A binder for this lipoyl-binding domain-containing protein from Bacillota faces a mixed surface of strands and loops. Leucine, valine and proline offer small nonpolar patches, but they lie among hydroxyl groups and charges of both signs. The problem is to cover the patches without stranding their polar neighbours away from water.

The target sequence is: MEKKLLMPKLRPEMEKAVLCAWLKEVGDEIKSGEPVYEIETDKVVTQVESSYDGVLKSKLYEEGDTVDVLLPVALVEEKQEAV

The starting design, a helical minibinder of 75 residues, is: SRRRRRRRRRRRRIRRAYRAVLHQVQRLQLRALRRIDASGLSDEEKERAKERVYEFFDPIYDALDAIEEALLAAA

The two are predicted to dock like this:
């Protein structure tokens, strides 16, 4: 099942943040709670952790991109049992 | 001057401490938001839960900003 990791909104007036680093590559296995990318807000760089167990399916932005809050940043293929 | 150098050092320390605390607060908020996203709640329930998280953290960010400003003014 495909799941989205979003640009987080940390404050009510926050409109965007910079995607400053990817910590995973497409195809990497990801566990819930594991850092996937870093964002830069006004003064700090903070890691965004995956909400899901799975595989990083795609990166929707490049390092250095400014992304509006709540837009998808990464797609994760959530783990499902194979037949 | 020596006084100017000491003031710059104190301000740099204040900004560094502020950023360290801010980073930890952001991590806590992100984990709360992550748990909501990973939940089985409906989209509407998730939105309401996230609003509670924003209401909890927003005054914390305001307090951190105010403290940094006061410390820099006193430096």
């Amino acid at each position: 099942m495909e799941k989205k990791l979003l640009m987080p909104k940390l404050r009510p007036e926050m409109e965007k943040a910079v995607l400053c680093a990817w910590l995973k590559e497409v195809g990497d296995e990801i566990k819930s709670g594991e850092p996937v990318y870093e964002i830069e807000t006004d003064k700090v760089v903070t890691q965004v952790e995956s909400s899901y167990d799975g595989v990083l399916k795609s990166k929707l932005y490049e390092e250095g991109d400014t992304v509006d809050v709540l837009l998808p940043v990464a797609l994760v293929e959530e783990k499902q049992e194979a037949v | 001057s020596r006084r100017r150098r000491r003031r710059r050092r104190r301000r740099r320390r204040i900004r560094r401490a502020y950023r360290a605390v801010l980073h930890q607060v952001q991590r806590l908020q992100l984990r709360a938001l992550r748990r909501i996203d990973a939940s089985g709640l409906s989209d509407e329930e998730k939105e309401r839960a996230k609003e509670r998280v924003y209401e909890f953290f927003d005054p914390i960010y305001d307090a951190l900003d105010a403290i940094e400003e006061a410390l820099l003014a006193a430096a």

All structures are models, and every effect on binding is predicted from them rather than measured. Each design alters the best one so far, called the working design. Changed residues always belong to the binder, and their contact partners to the target.

## Design 1: R34→Y + D62→T + E68→R

R34 on helix 1 forms a salt bridge with target E49, while D62 and E68 on helix 2 pair with R11 and K43. The design ranks far worse and cannot be placed reliably on the target. Lost charge pairing may contribute, but no single change can be blamed.

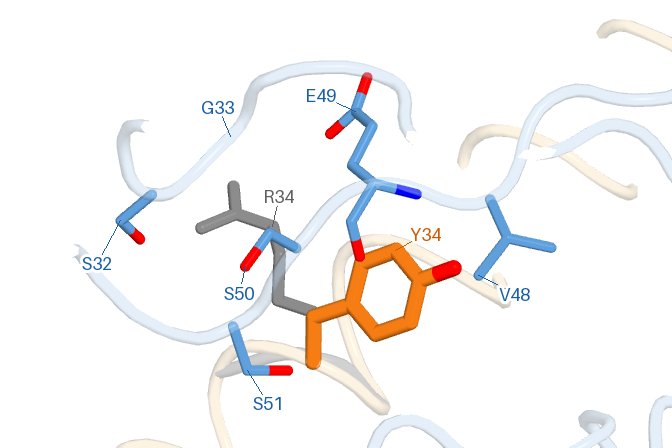
R34→Y overlaid on the earlier pose near target S32 and E49, with the old side chain gray, the new one orange and the target blue. Only one of the repeated predictions is pictured each time, with dashes for its possible hydrogen bonds; a bond that most other predictions lack is treated as absent in the text.

## Design 2: D37→E

On helix 1, D37 only grazes target S51 and Y52. Lengthening it by one methylene is predicted to be very damaging. The binding pose becomes uncertain, which such faint contacts do not explain.

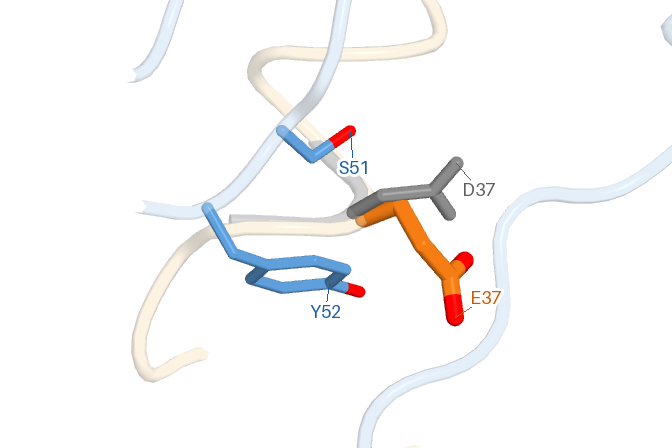
D37→E overlaid on the earlier pose beside target S51 and Y52.

## Design 3: D37→W

The same aspartate, at the edge of target S51 and Y52, becomes a bulky aromatic. This ranks far lower, with no dependable pose. Both replacements are larger than aspartate, so space may be limited here.

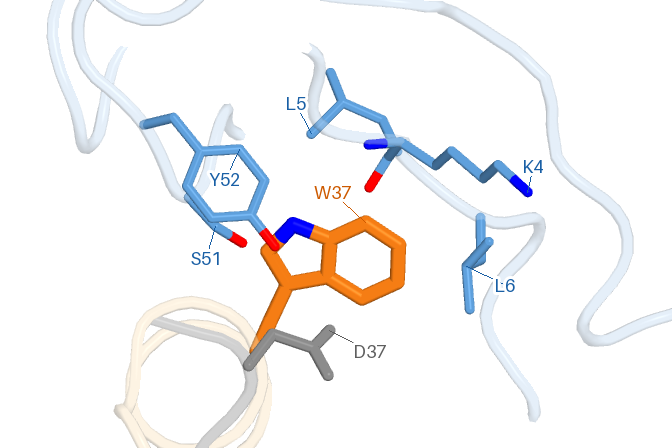
D37→W overlaid on the earlier pose near target L6, S51 and Y52.

## Design 4: D62→E

D62 pairs with target R11, and glutamate carries the same charge farther out. The design ranks worse, and its placement is unclear. Conserving charge evidently does not suffice to preserve the modelled interface.

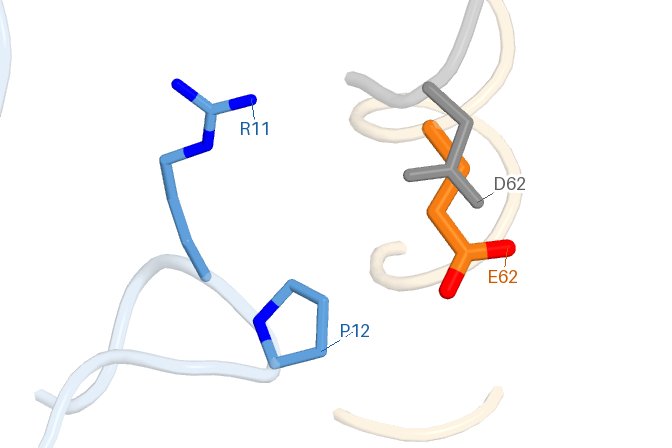
D62→E near target R11 and P12.

## Design 5: R19→V + L33→V + A38→R

Along helix 1, R19 rests against target V44, L33 brushes K9 and L10, and A38 skims S51 and Y52. The result is expected to be a much weaker binder. No reliable pose emerges. Two β-branched valines might destabilize the helix, although the changes are not separated.

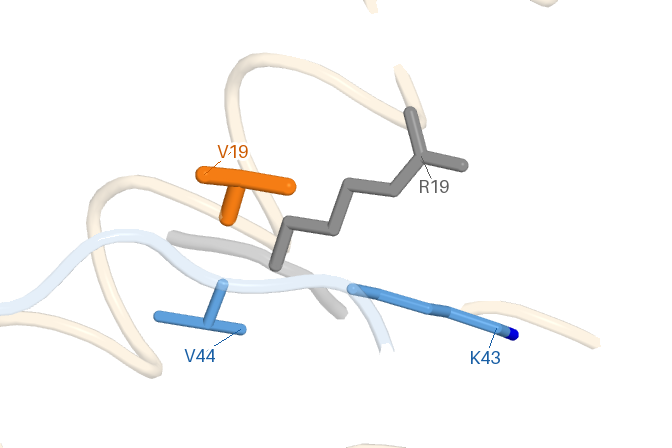
R19→V beside target K43 and V44.

## Design 6: D62→R

This change reverses the charge of D62, the partner of target R11. It ranks far better and becomes the working design.

R62 makes little contact with R11, and binder D58 also loses its salt bridge to that residue. On helix 1, however, R19 gains contact with target K43, and H23 and Q26 with V44. Since aspartate and glutamate both rank below arginine, removing an acid here may let helix 1 settle more favorably. A modelled salt bridge is not necessarily worth keeping.

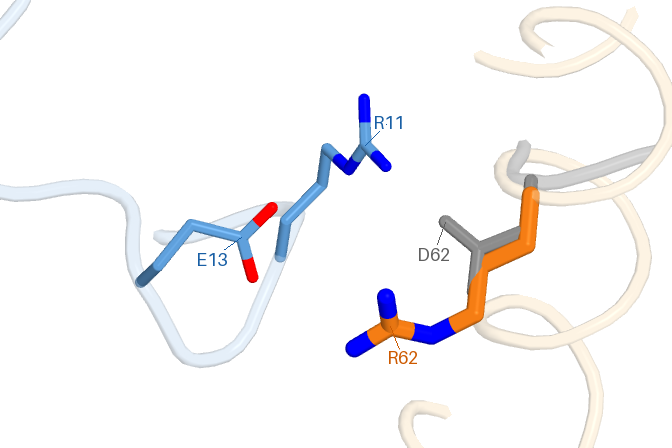
D62→R near target R11 and E13.

## Design 7: L22→V + Y54→L + D65→N

L22 on helix 1 covers target V44. On helix 2, Y54 hydrogen-bonds to the backbone of target K9, and D65 pairs with R11. Together the changes rank far lower and leave the pose unresolved. Shorter nonpolar reach, a missing hydroxyl or the lost charge could each contribute.

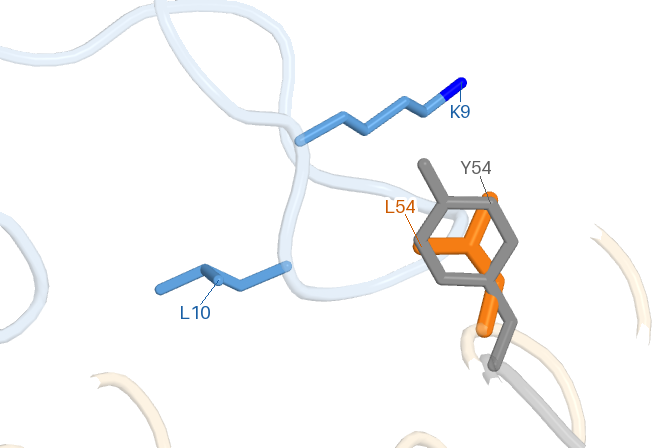
Y54→L overlaid on the earlier pose beside target K9 and L10.

## Design 8: Q26→Y + Q29→N + A38→V

On helix 1, Q26 touches target L10 and V44 and hydrogen-bonds to T46, Q29 bonds to the L10 backbone, and A38 meets S51. The changes are predicted to be tolerated, without gain, and are not kept.

Y26 retains L10 and V44, touches T41 and hydrogen-bonds to D42. N29 and V38 preserve their predecessors' contacts, and this continuity probably explains the even result.

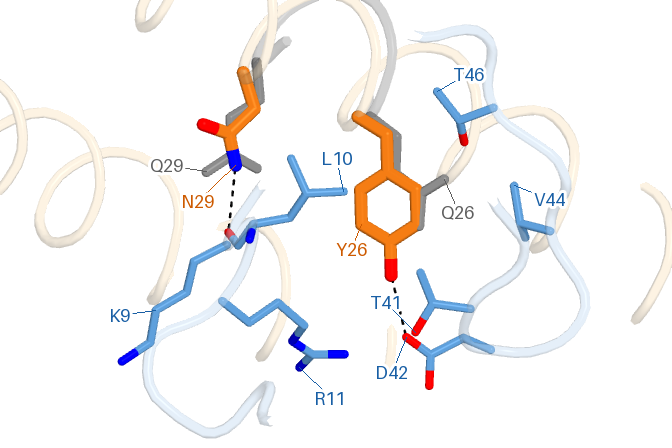
Q26→Y + Q29→N among target L10, T41, D42, V44 and T46.

## Design 9: R19→A + Y54→V + A75→V

R19 lies against target K43 and V44, Y54 bonds to the K9 backbone, and terminal A75 has no lasting contact. The combination ranks higher and is carried forward as the working design.

V54 trades the hydrogen bond for packing against target L10, R11 and P12. A19 scarcely reaches V44, and V75 stays free. Binder Y18 and E68 now engage target K43, and binder Q26 bonds to T41, though it and H23 lose V44. Better nonpolar fit at 54 and less positive charge near K43 are plausible reasons, but neither is isolated.

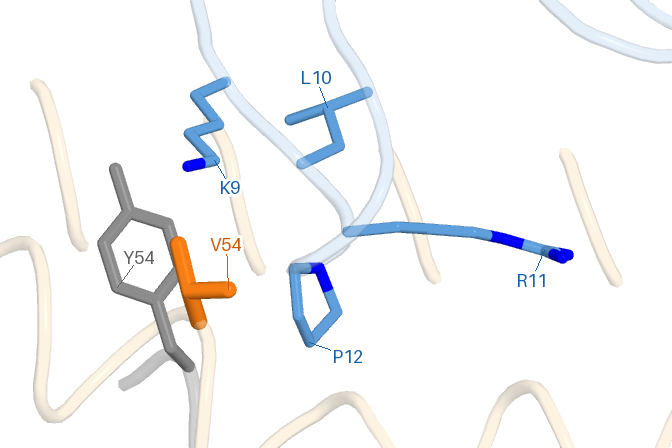
Y54→V beside target K9, L10, R11 and P12.

## Design 10: L33→I + R34→V + A38→E

L33 lightly touches target P8, K9 and L10, and A38 grazes S51. R34 pairs with target E49 and lies across G33, S50 and S51. This design is expected to be a weaker binder.

I33 loses steady contact and V34 keeps only glancing ones. E38 gains a hydrogen bond to target S32, which may be too little to replace the arginine's reach and charge.

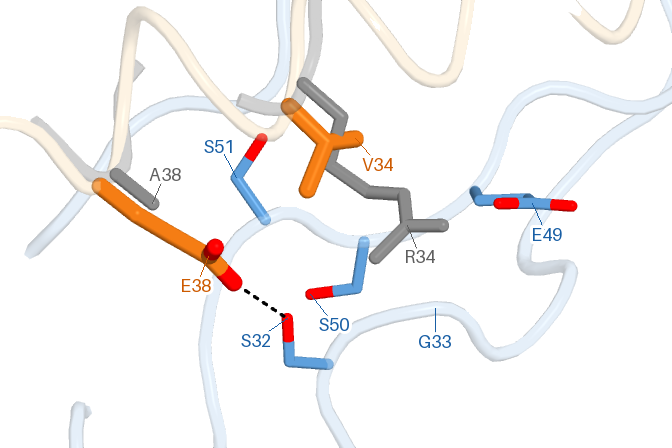
R34→V + A38→E near target S32, E49, S50 and S51.

## Design 11: L30→E + D37→E + A38→G

L30 on helix 1 sits against target P8, L10 and T46, while D37 and A38 skirt S51. The design ranks far worse, without a credible pose. Burying a carboxylate is probably costly and glycine can loosen a helix, but D37→E alone already harms the starting design.

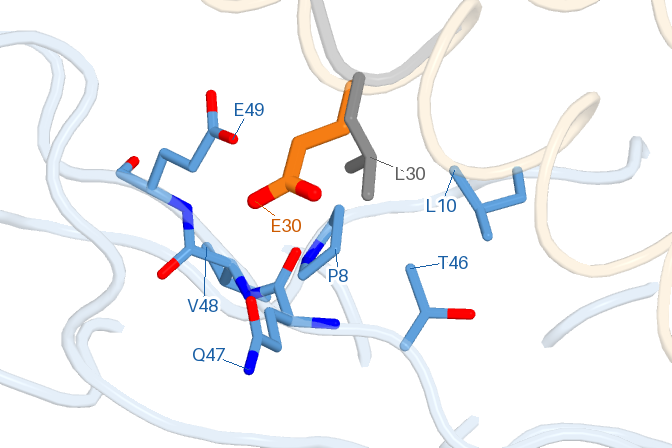
L30→E overlaid on the earlier pose among target P8, L10 and T46.

## Design 12: Y18→L + L33→E + E68→D

Y18 on helix 1 leans on target K43, E68 pairs with that lysine, and L33 borders P8, K9 and L10. These changes are predicted to be strongly damaging.

D68 keeps the salt bridge, but L18 disengages, and binder Q26 and L30 lose target T46. Removing the aromatic ring or placing an acid beside the nonpolar patch may shift helix 1.

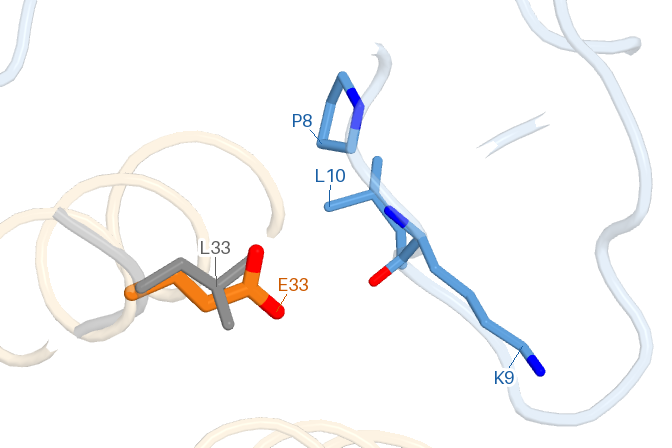
L33→E beside target P8, K9 and L10.

## Design 13: V54→I

V54 contacts target L10, R11 and P12. Isoleucine ranks about the same, so valine stays. I54 exchanges L10 for K9, suggesting that this target loop accepts either β-branched side chain.

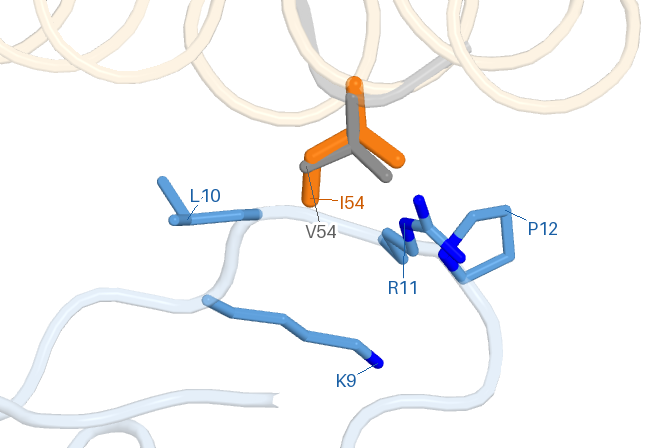
V54→I against target K9, L10, R11 and P12.

## Design 14: H23→Y

H23 rests on target T46. The change leaves the ranking essentially level and is not adopted. Y23 keeps the contact, although binder Q26 loses its hydrogen bond to T46. Either ring seems able to cover the threonine.

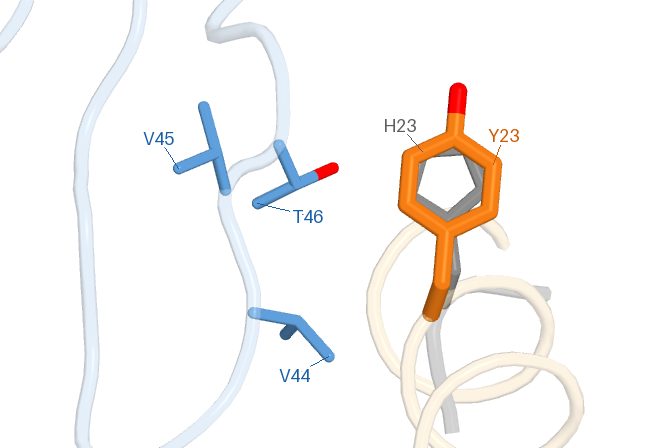
H23→Y beside target V44, V45 and T46.

## Design 15: A19→V

A19 only just reaches target V44. Valine is predicted to be tolerated but no better, so alanine remains. V19 merely brushes K43 and V44, which suggests that a small residue here contributes little packing.

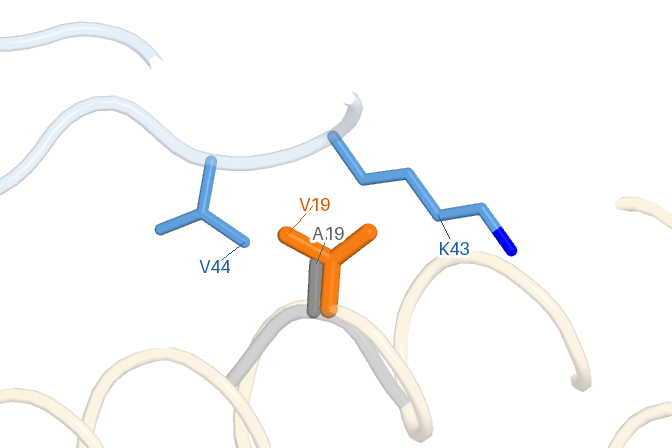
A19→V near target K43 and V44.

## Design 16: Q26→I

Q26 touches target L10 and hydrogen-bonds to T41 and T46. The design ranks on a par with the working design, which stands. I26 lies against L10 and T46, while binder H23 gains a hydrogen bond to T46. These contacts may offset the loss of the amide.

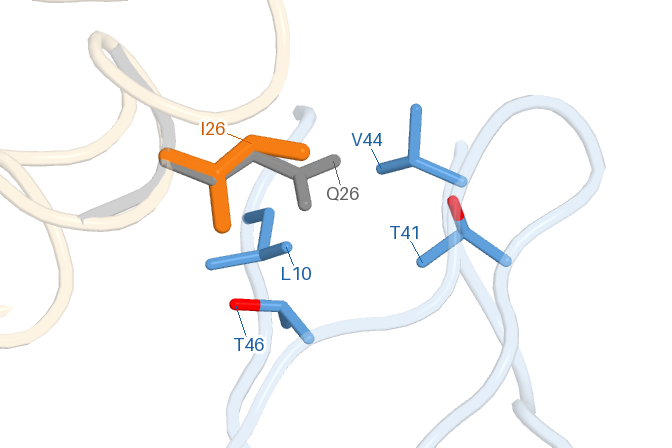
Q26→I among target L10, T41, V44 and T46.

## Design 17: L30→V + D58→K + D65→S

L30 spans target P8, L10 and T46. On helix 2, D58 touches target P12 near the like-charged E13, and D65 pairs with R11. The design ranks much lower, with no trustworthy pose. Any relief of repulsion at E13 seems outweighed, perhaps by lost packing at 30 or lost charge at 65.

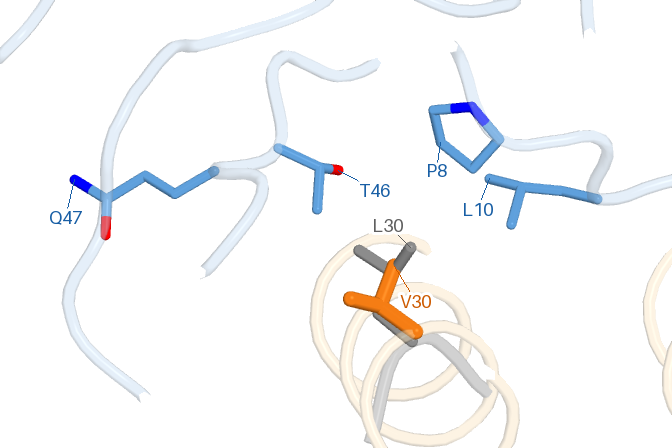
L30→V overlaid on the earlier pose near target P8, L10 and T46.

## Design 18: Y18→N + L30→I + D37→E

Y18 meets target K43, L30 covers P8, L10 and T46, and D37 grazes S51 and Y52. This combination ranks worse.

N18 hardly reaches K43, I30 retains only T46, and E37 remains peripheral. Leucine's shape may suit the patch better than its isomer's, though the accompanying changes prevent a firm conclusion.

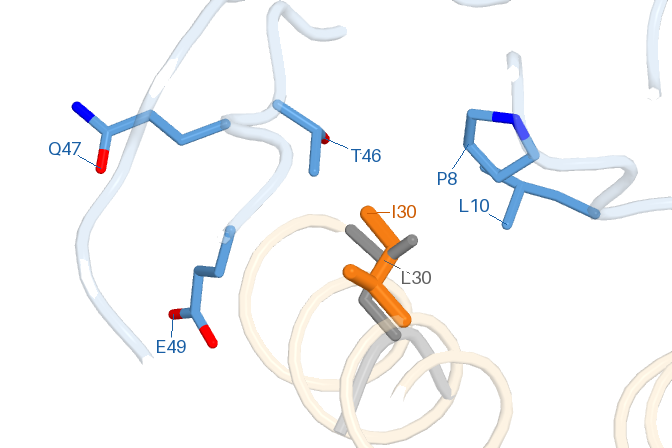
L30→I near target P8, L10 and T46.

## What the target asks of a binder

The best overall is design 9, which carries R19→A + Y54→V + D62→R + A75→V and ranks far above the start, with a confidently predicted interface.

Its sequence is: SRRRRRRRRRRRRIRRAYAAVLHQVQRLQLRALRRIDASGLSDEEKERAKERVVEFFDPIYRALDAIEEALLAAV

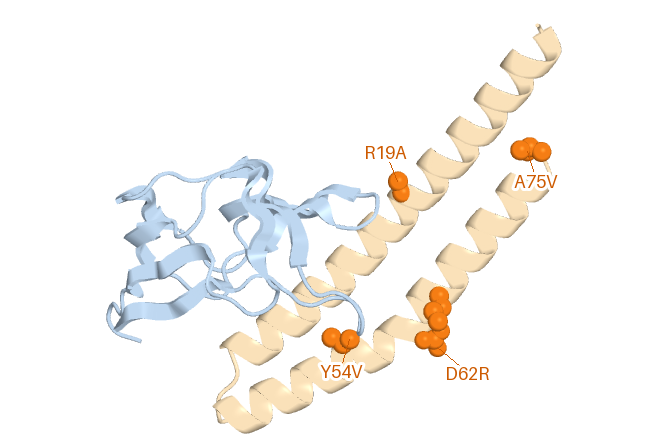
The final complex, with the target pale blue, the binder pale orange and side chains that differ from the start as orange spheres.

The predictions favor a nonpolar centre with charged partners around it. On binder helix 1, L30 covers target P8, L10 and T46, and L22 covers V44. An amide at binder position 29 bonds to the L10 backbone, while the long, positive R34 reaches target E49. Helix 2 offers valine or isoleucine at 54 to the target loop around P12, and Y61 and acidic D65 to R11. Binder Y18 and E68 meet target K43 with a ring and a carboxylate.

The clearest single preference is for arginine over an acid at binder position 62. There is latitude at 19 (alanine or valine), 23 (histidine or tyrosine) and 26 (glutamine, isoleucine or tyrosine). The predictions disfavor enlarging binder D37. Less certainly, because the evidence comes from combined changes, they also disfavor replacing Y18, L30 or L33, or removing the charge of R34 or D65.